Side-chain changes in a minibinder against a DUF6378 domain-containing protein

Target sequence: MKGNLSVESTLEERQKSYGCFEDVATVTEEIIKALKIGNYDNIPKPHKMAMYMIASKMARLVNGDFNSIDGWHDIGGYSKLIENLIGGENE

Starting binder sequence: SDELRELKESAEKAEEVVEKGPPGNPAARQAKVLIDLVKETLDEVEKGDDGGDKDSKKKEKELEAMVKIFMMDVREISEELKEEKEKNN

Modelled complex:
């Protein structure tokens, strides 16, 4: 008797364990691929970097706790860094 | 400056960790992209170094702050890749 529970449980555990980490990286990569359909490769490096970080934070929210205040705060922080760089707020 | 040098060294150290990690891993590929962007951004800061106007200095400060925050995430990813390598051994 070998126990079919063992095989099915192991697959589910591997998907949960490795899936969250690799799913975040995979979702980020797919978002960036979509941006590369546009002009992503030709925009300035700081903008690319901020967009990459925002994509990574969105991926973490989708695959984890979408109500994470820190996750949404980080997205806002990267957006504000670019806003400051280009001088959007003149106060 | 010393801050630019330290950031470049941190990026190179993170790159070594990623290169020794599992090939083909999506997280390793992500980390490499991030590291390349950091190095390119630091090169832009270095080039703007002799601009000398107030706008260039403000942009340099903002870019350095951004790179510091970015390197925190790169470091986190690099440590996760080390843990994955140890599990697969």
């Amino acid at each position: 008797m070998k126990g079919n529970l063992s095989v099915e449980s192991t697959l589910e555990e591997r998907q949960k364990s490795y899936g969250c980490f690799e799913d975040v990286a995979t979702v980020t990569e797919e978002i960036i691929k979509a941006l590369k359909i546009g002009n992503y490769d030709n925009i300035p490096k700081p903008h690319k970097m901020a967009m990459y970080m925002i994509a990574s934070k969105m991926a973490r929210l989708v695959n984890g706790d979408f109500n994470s205040i820190d996750g949404w705060h980080d997205i806002g922080g990267y957006s504000k860094l670019i806003e400051n760089l280009i001088g959007g707020e003149n106060e | 400056s010393d801050e630019l040098r330290e950031l470049k060294e941190s990026a190179e150290k993170a790159e070594e960790v990623v290169e020794k990690g599992p090939p083909g891993n999506p997280a390793a590929r992500q980390a490499k992209v991030l590291i390349d962007l950091v190095k390119e951004t630091l090169d832009e800061v270095e080039k703007g170094d002799d601009g000398g106007d107030k706008d260039s200095k403000k942009k340099e400060k903002e870019l350095e702050a951004m790179v510091k925050i970015f390197m925190m995430d790169v470091r986190e990813i690099s440590e996760e890749l080390k843990e994955e390598k140890e599990k697969n051994n």

The site is a helical surface of the target, with M49, Y52, M53, Y78, L81 and L85 forming a largely hydrophobic patch, F21 to one side, and charged residues such as E29, K45 and K57 around it. The binder meets it with its second and third helices. All structures and outcomes here are computed predictions, and none comes from an assay. Each mutant is compared with the parent, the best design up to that point. Changes always refer to the binder.

Q30F replaces a second-helix glutamine that rests against target Y52. Once it is made, the predicted interaction with the target is undermined. The mutant has no reliable placement, so there are no new contacts to read, but a rigid ring may be too bulky here.

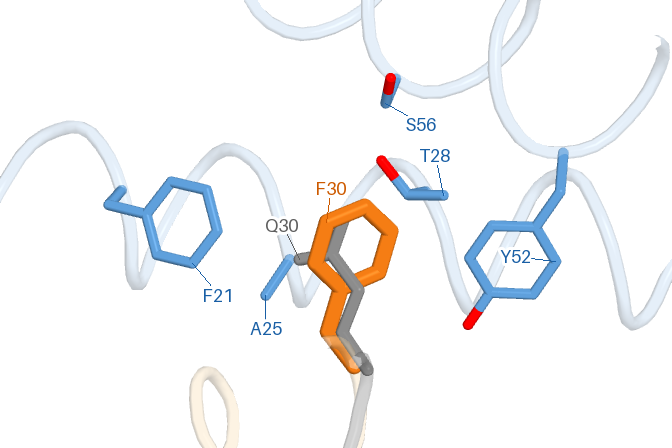
Q30F near target A25, Y52 and S56, with the old side chain gray, the new one orange and target residues blue. Only one of the repeated predictions is pictured each time, with dashes for its possible hydrogen bonds; the text counts only contacts that most of the models share.

V33A+L34F+E40D+F70N alters V33 and L34, both against target Y52, E40 beside target K45, and F70 over target M49 and M53. What the set does, basically, is reduce predicted binding. No dependable complex emerges. A polar asparagine facing two methionines is a plausible cost, though any of the changes could contribute.

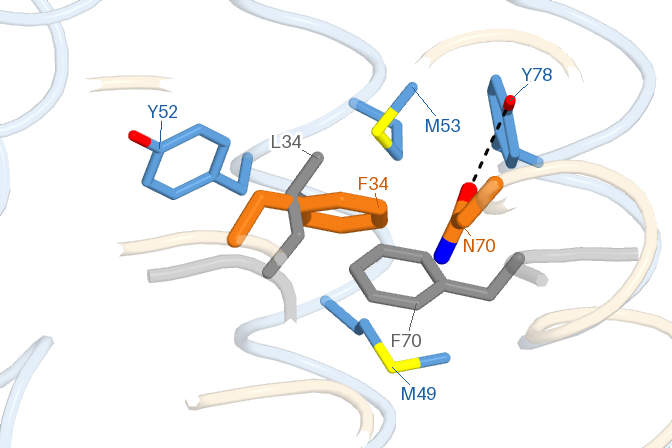
F70N and L34F near target M49, Y52 and M53.

E62S shortens a third-helix glutamate that only grazes target N84 and L85. Once it is introduced, the binder is predicted to be neither tighter nor weaker, and the parent stays. Serine still brushes target L85, which suggests the glutamate contributes little.

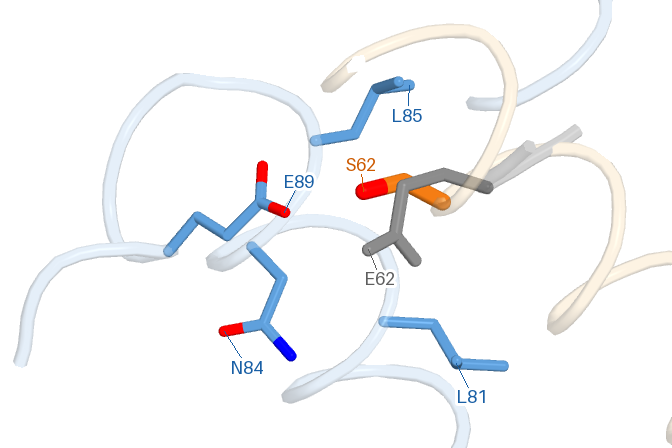
E62S near target N84 and L85.

L37Y enlarges a second-helix leucine lying against target K48 and M49. With it made, the modelled interaction is preserved as in the parent, which is retained. Tyrosine keeps the same partners, while binder E62 settles against target L85 and binder E76 pairs with target R60. Position 37 apparently has room for a ring but earns nothing from this one.

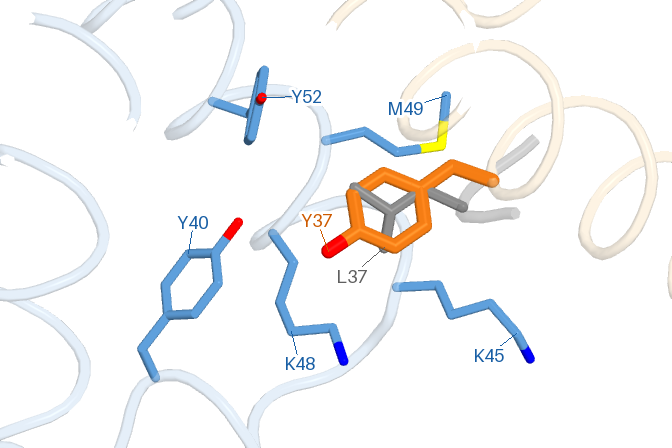
L37Y near target K45, K48 and M49.

L37H+I69F changes that same leucine and a third-helix isoleucine touching target L81. What the pair does is reduce expected binding. The model cannot place the mutant with confidence, leaving no contacts to explain the loss or divide it between the two.

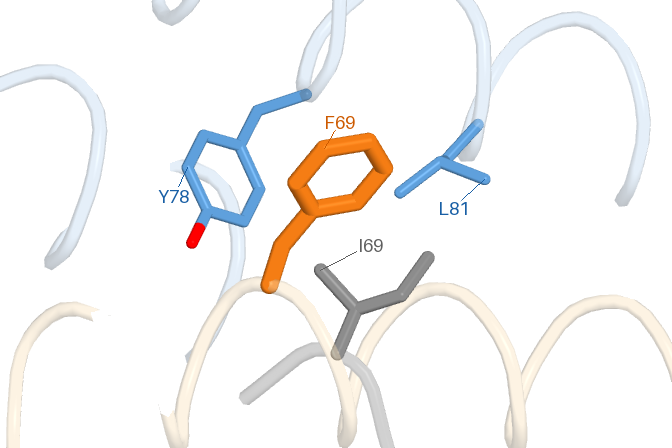
I69F near target Y78 and L81.

Q30F+G51E+E62Y+M66L involves Q30 at target Y52, a loop glycine with no lasting contact, the peripheral E62, and M66, which touches target P46, L81 and I82. Once these are introduced, the binder is predicted to be weaker. Its position is uncertain, and since Q30F is unfavorable alone, little can be inferred about the rest.

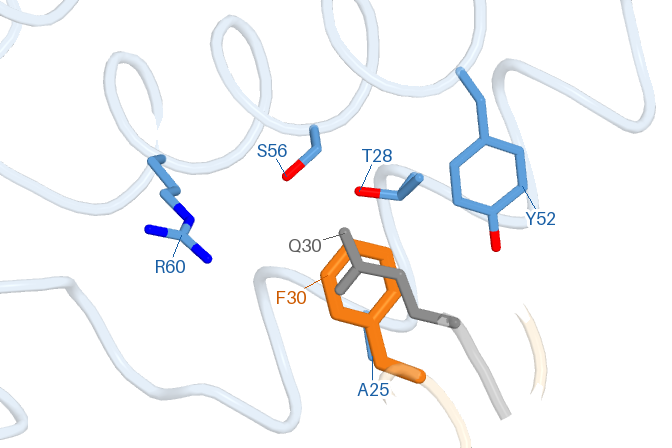
Q30F near target A25, Y52, S56 and R60.

L63F swaps a third-helix leucine that sits against target P46 and L85. Once it is made, the computed interaction is undermined. No convincing arrangement is found, perhaps because the space suits leucine and cannot take a phenyl ring.

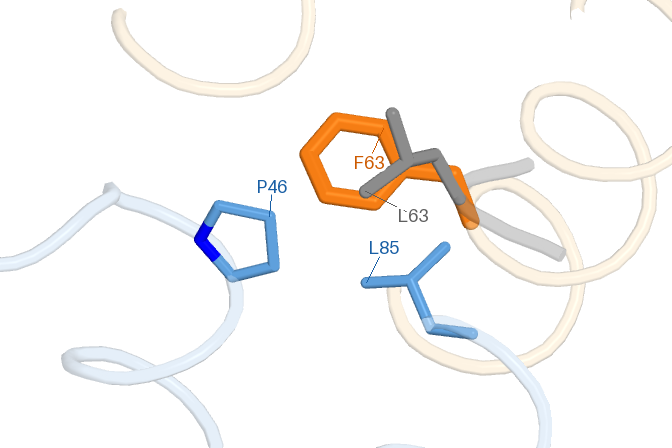
L63F near target P46 and L85.

L37H+E40D+E62Y+F70M changes the residues facing target K48 and M49 (L37), K45 (E40), N84 and L85 (E62), and M49 and M53 (F70). What the combination does is boost predicted binding, and it becomes the parent. Y62 lies properly against target N84 and L85, and M70 keeps both methionine partners. H37 retains target M49, while D40 only skims target K45. Elsewhere, binder M66 reaches target A50, binder E76 meets target F21 and forms a salt bridge with target R60, and binder D73 loses its hydrogen bond to target Y78. A broader contact at 62 and a more pliable side chain at 70 may both help, but neither is isolated.

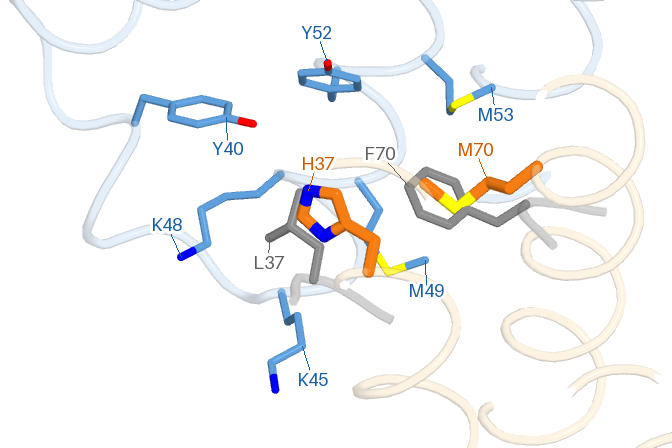
F70M and L37H near target K48, M49, Y52 and M53.

P26Y+K58T replaces a second-helix proline resting on target E22 and a third-helix lysine with no persistent contact. Once both are introduced, the binder is expected to be much weaker. No trustworthy complex results. The proline is the likelier cause, since it is the one touching the target.

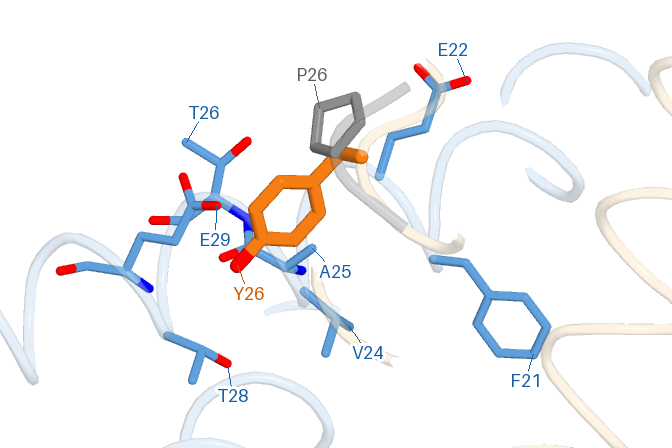
P26Y near target E22, A25 and T26, with the mutant laid onto the parent's pose.

K58R+K59A+I77A+E80K lies wholly in the third helix, where K58 has no regular partner, K59 touches target L85, I77 grazes target F21 and E80 leans on that same ring. With these made, the predicted interaction is severely undermined. The binding mode is unresolved. The alanines may strip away useful nonpolar surface, though the blame cannot be assigned.

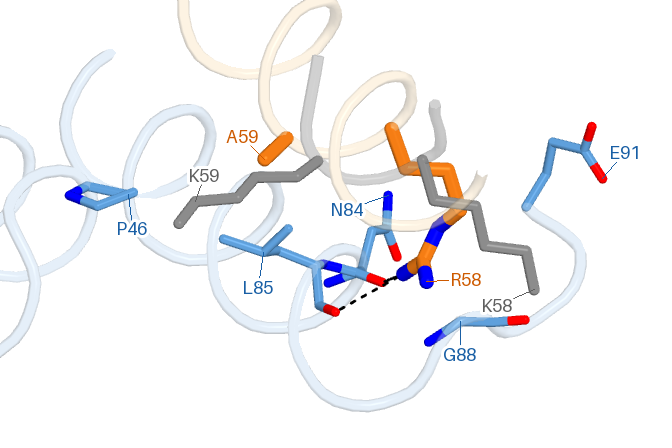
K58R and K59A near target N84, L85 and G88.

R29H+D40Y+Y62D+L63I alters binder R29, salt-bridged to target E29, along with D40 near target K45, Y62 on target N84 and L85, and L63 on target P46. What it does is reduce modelled binding. The mutant finds no secure position. Histidine is a poor substitute for arginine's reach and charge, and aspartate cannot cover a leucine as tyrosine does, so several causes are plausible.

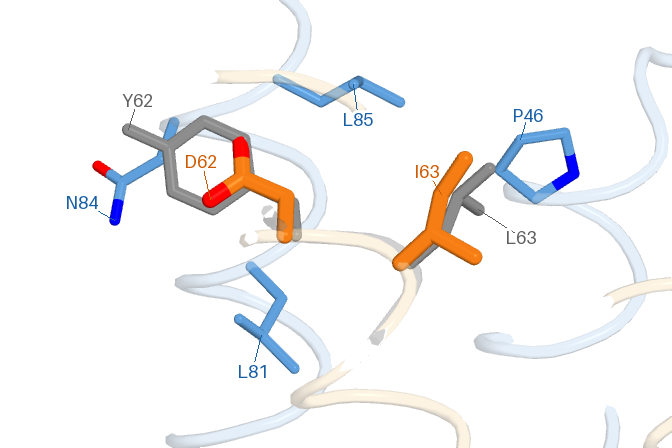
Y62D and L63I near target P46, N84 and L85, with the mutant laid onto the parent's pose.

L34H+T41I+D55K+M66L changes L34 at target Y52, T41 at target M49, D55, which has no stable contact, and M66 at target M49, A50 and L81. Once these are introduced, the binder is predicted to be far weaker. No reliable complex is available to inspect, but a polar group at 34 and branching at 66 could each disturb the hydrophobic center.

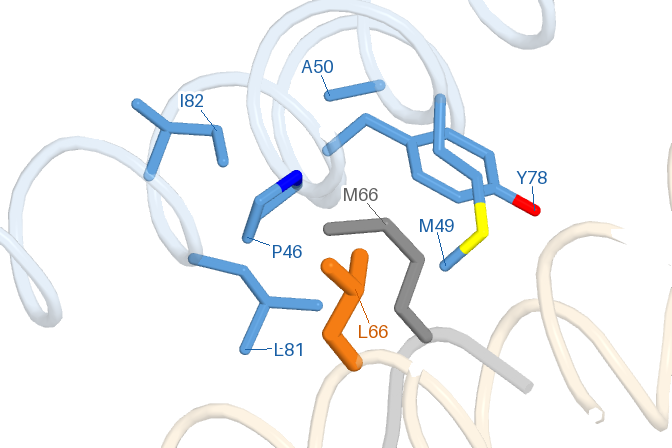
M66L near target M49, A50, L81 and I82.

Q30L+K58R+Y62F+E80D starts from a parent in which Q30 touches target A25 and Y52 and hydrogen-bonds to target S56. K58 has no consistent partner, Y62 covers target N84 and L85, and E80 meets target F21. Once the changes are made, the computed interaction is badly undermined. The placement is again uncertain. Leucine cannot make glutamine's hydrogen bond, which is one possible reason among several.

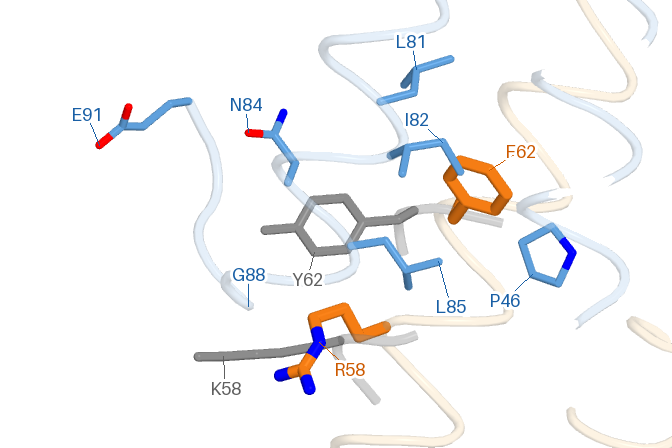
Y62F and K58R near target N84, L85 and G88.

E80K+E84I replaces two glutamates toward the end of the third helix, E80 against target F21 and E84 close to the like charge of target E22. What the pair does is boost predicted binding greatly, and it is carried forward. K80 keeps the contact with target F21, and I84 lies against target Y18. Relief of charge repulsion and added nonpolar contact are the likely reasons, though the changes are not separated. E80K also appears in the unfavorable alanine-containing mutant, so a group's result says little about each member.

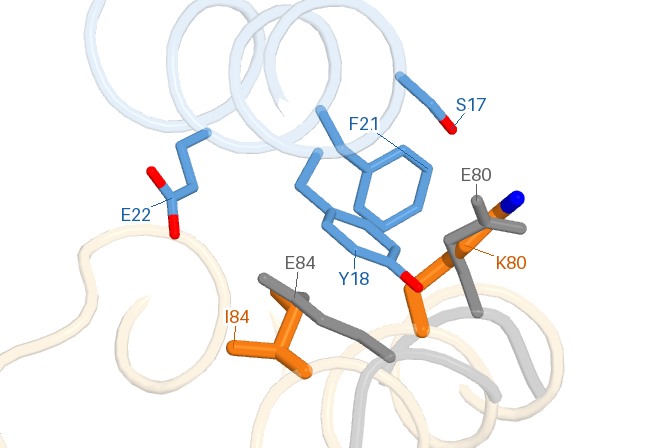
E80K and E84I near target Y18, F21 and E22.

I69F enlarges an isoleucine that in this parent touches target Y78. Once it is introduced, the binder is predicted to be tighter, and this mutant becomes the parent. The ring spans target Y78 and L81. Binder L34 now meets target M53, M66 reaches target Y78, and the M70 backbone hydrogen-bonds to that tyrosine, while K59 leaves target L85. The ring probably fills out the hydrophobic center. Since I69F with L37H is unfavorable in the starting design, the benefit seems to depend on the other changes made since.

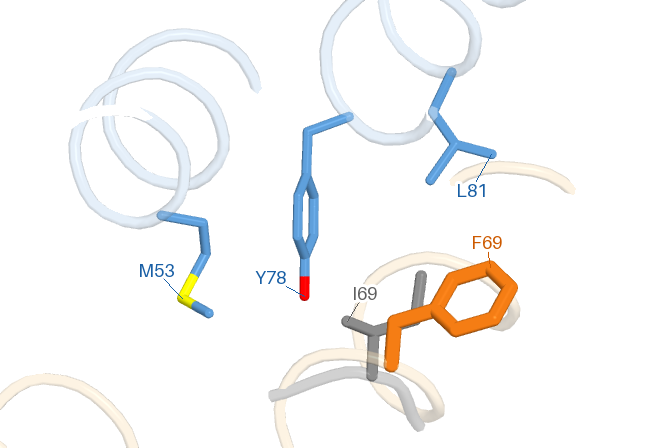
I69F near target M53, Y78 and L81.

P26Y, now alone, replaces the proline against target E22. Once it is made, the modelled interaction is sharply undermined. No credible complex forms in the prediction, and this change could account for the P26Y+K58T result too. Proline may shape the start of the second helix, or tyrosine may simply crowd the target.

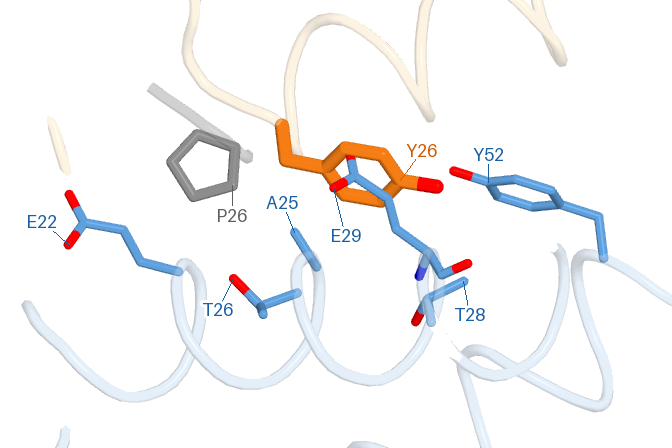
P26Y near target E22, A25 and T26, with the mutant laid onto the parent's pose.

Q30L+M66L+M70Q+K80E changes Q30 with its hydrogen bond to target S56, M66 amid target M49, A50, Y78, L81 and I82, M70 against target M49, M53 and Y78, and K80 on target F21. What the set does is greatly reduce expected binding. The model settles on no clear arrangement. A lost hydrogen bond, a polar amide in the hydrophobic center and a restored negative charge could all contribute.

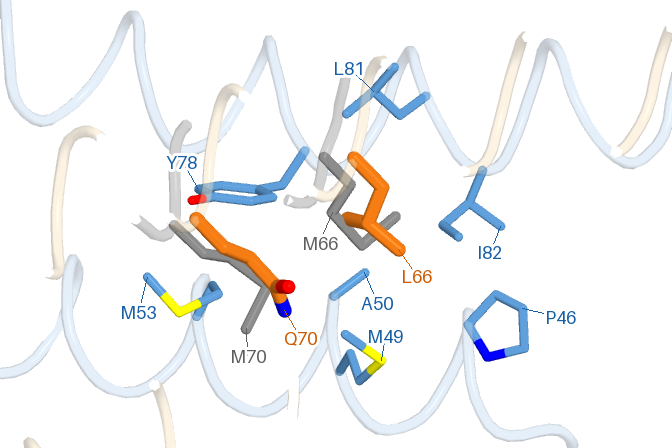
M66L and M70Q near target M49, M53, Y78 and L81.

M66L by itself replaces the methionine surrounded by target M49, A50, Y78, L81 and I82. Once it is introduced, the binder is predicted to be weaker. Leucine keeps target M49, Y78 and L81 and picks up P46, but loses A50 and I82. New contacts from binder K59 to target L85 and from binder F69 to target D74 and G77 do not compensate. Methionine's longer, unbranched chain probably reaches deeper into the patch.

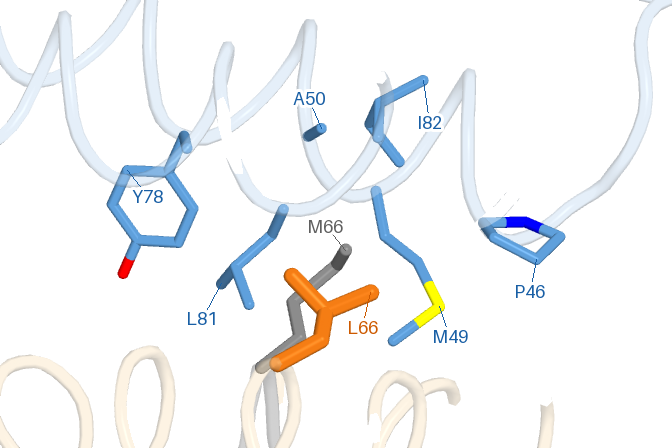
M66L near target M49, A50, Y78, L81 and I82.

The best design overall carries L37H+E40D+E62Y+I69F+F70M+E80K+E84I. It is predicted to bind far better than the starting design, with a confidently modelled interface. In that model, binder D40 forms a salt bridge with target K45, and the contact with target Y18 comes from binder K87 rather than I84.

Final binder sequence: SDELRELKESAEKAEEVVEKGPPGNPAARQAKVLIDHVKDTLDEVEKGDDGGDKDSKKKEKYLEAMVKFMMMDVREISEKLKEIKEKNN

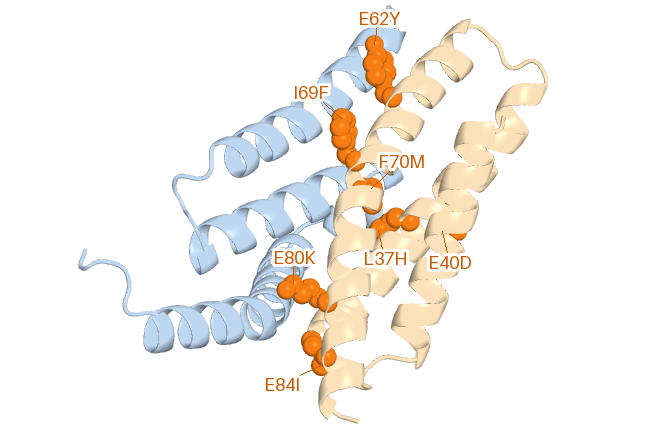
The final complex, with the target pale blue, the binder pale orange and side chains that differ from the start as orange spheres.

The predictions favor a binder that covers target M49, M53, Y78, L81 and I82 with well-fitted nonpolar side chains: methionine rather than leucine at 66 and, in the improved background, phenylalanine at 69. Methionine at 70 and tyrosine at 62, over target N84 and L85, belong to the best design, although their support comes only from a combined change. Binder V33 and L34 cover target Y52, and position 37 tolerates a ring.

Around that center, the favored design keeps Q30 hydrogen-bonded to target S56, R29 paired with target E29, and D73 and E76 facing the positive charges of target K57 and R60. Near target Y18, F21 and E22, the predictions prefer lysine at 80 and isoleucine at 84 to a pair of glutamates. The clearest things to avoid are aromatic replacements for binder P26, Q30 and L63, each unfavorable alone. Polar side chains at 34 and 70 are also suspect, though they appear only alongside other changes.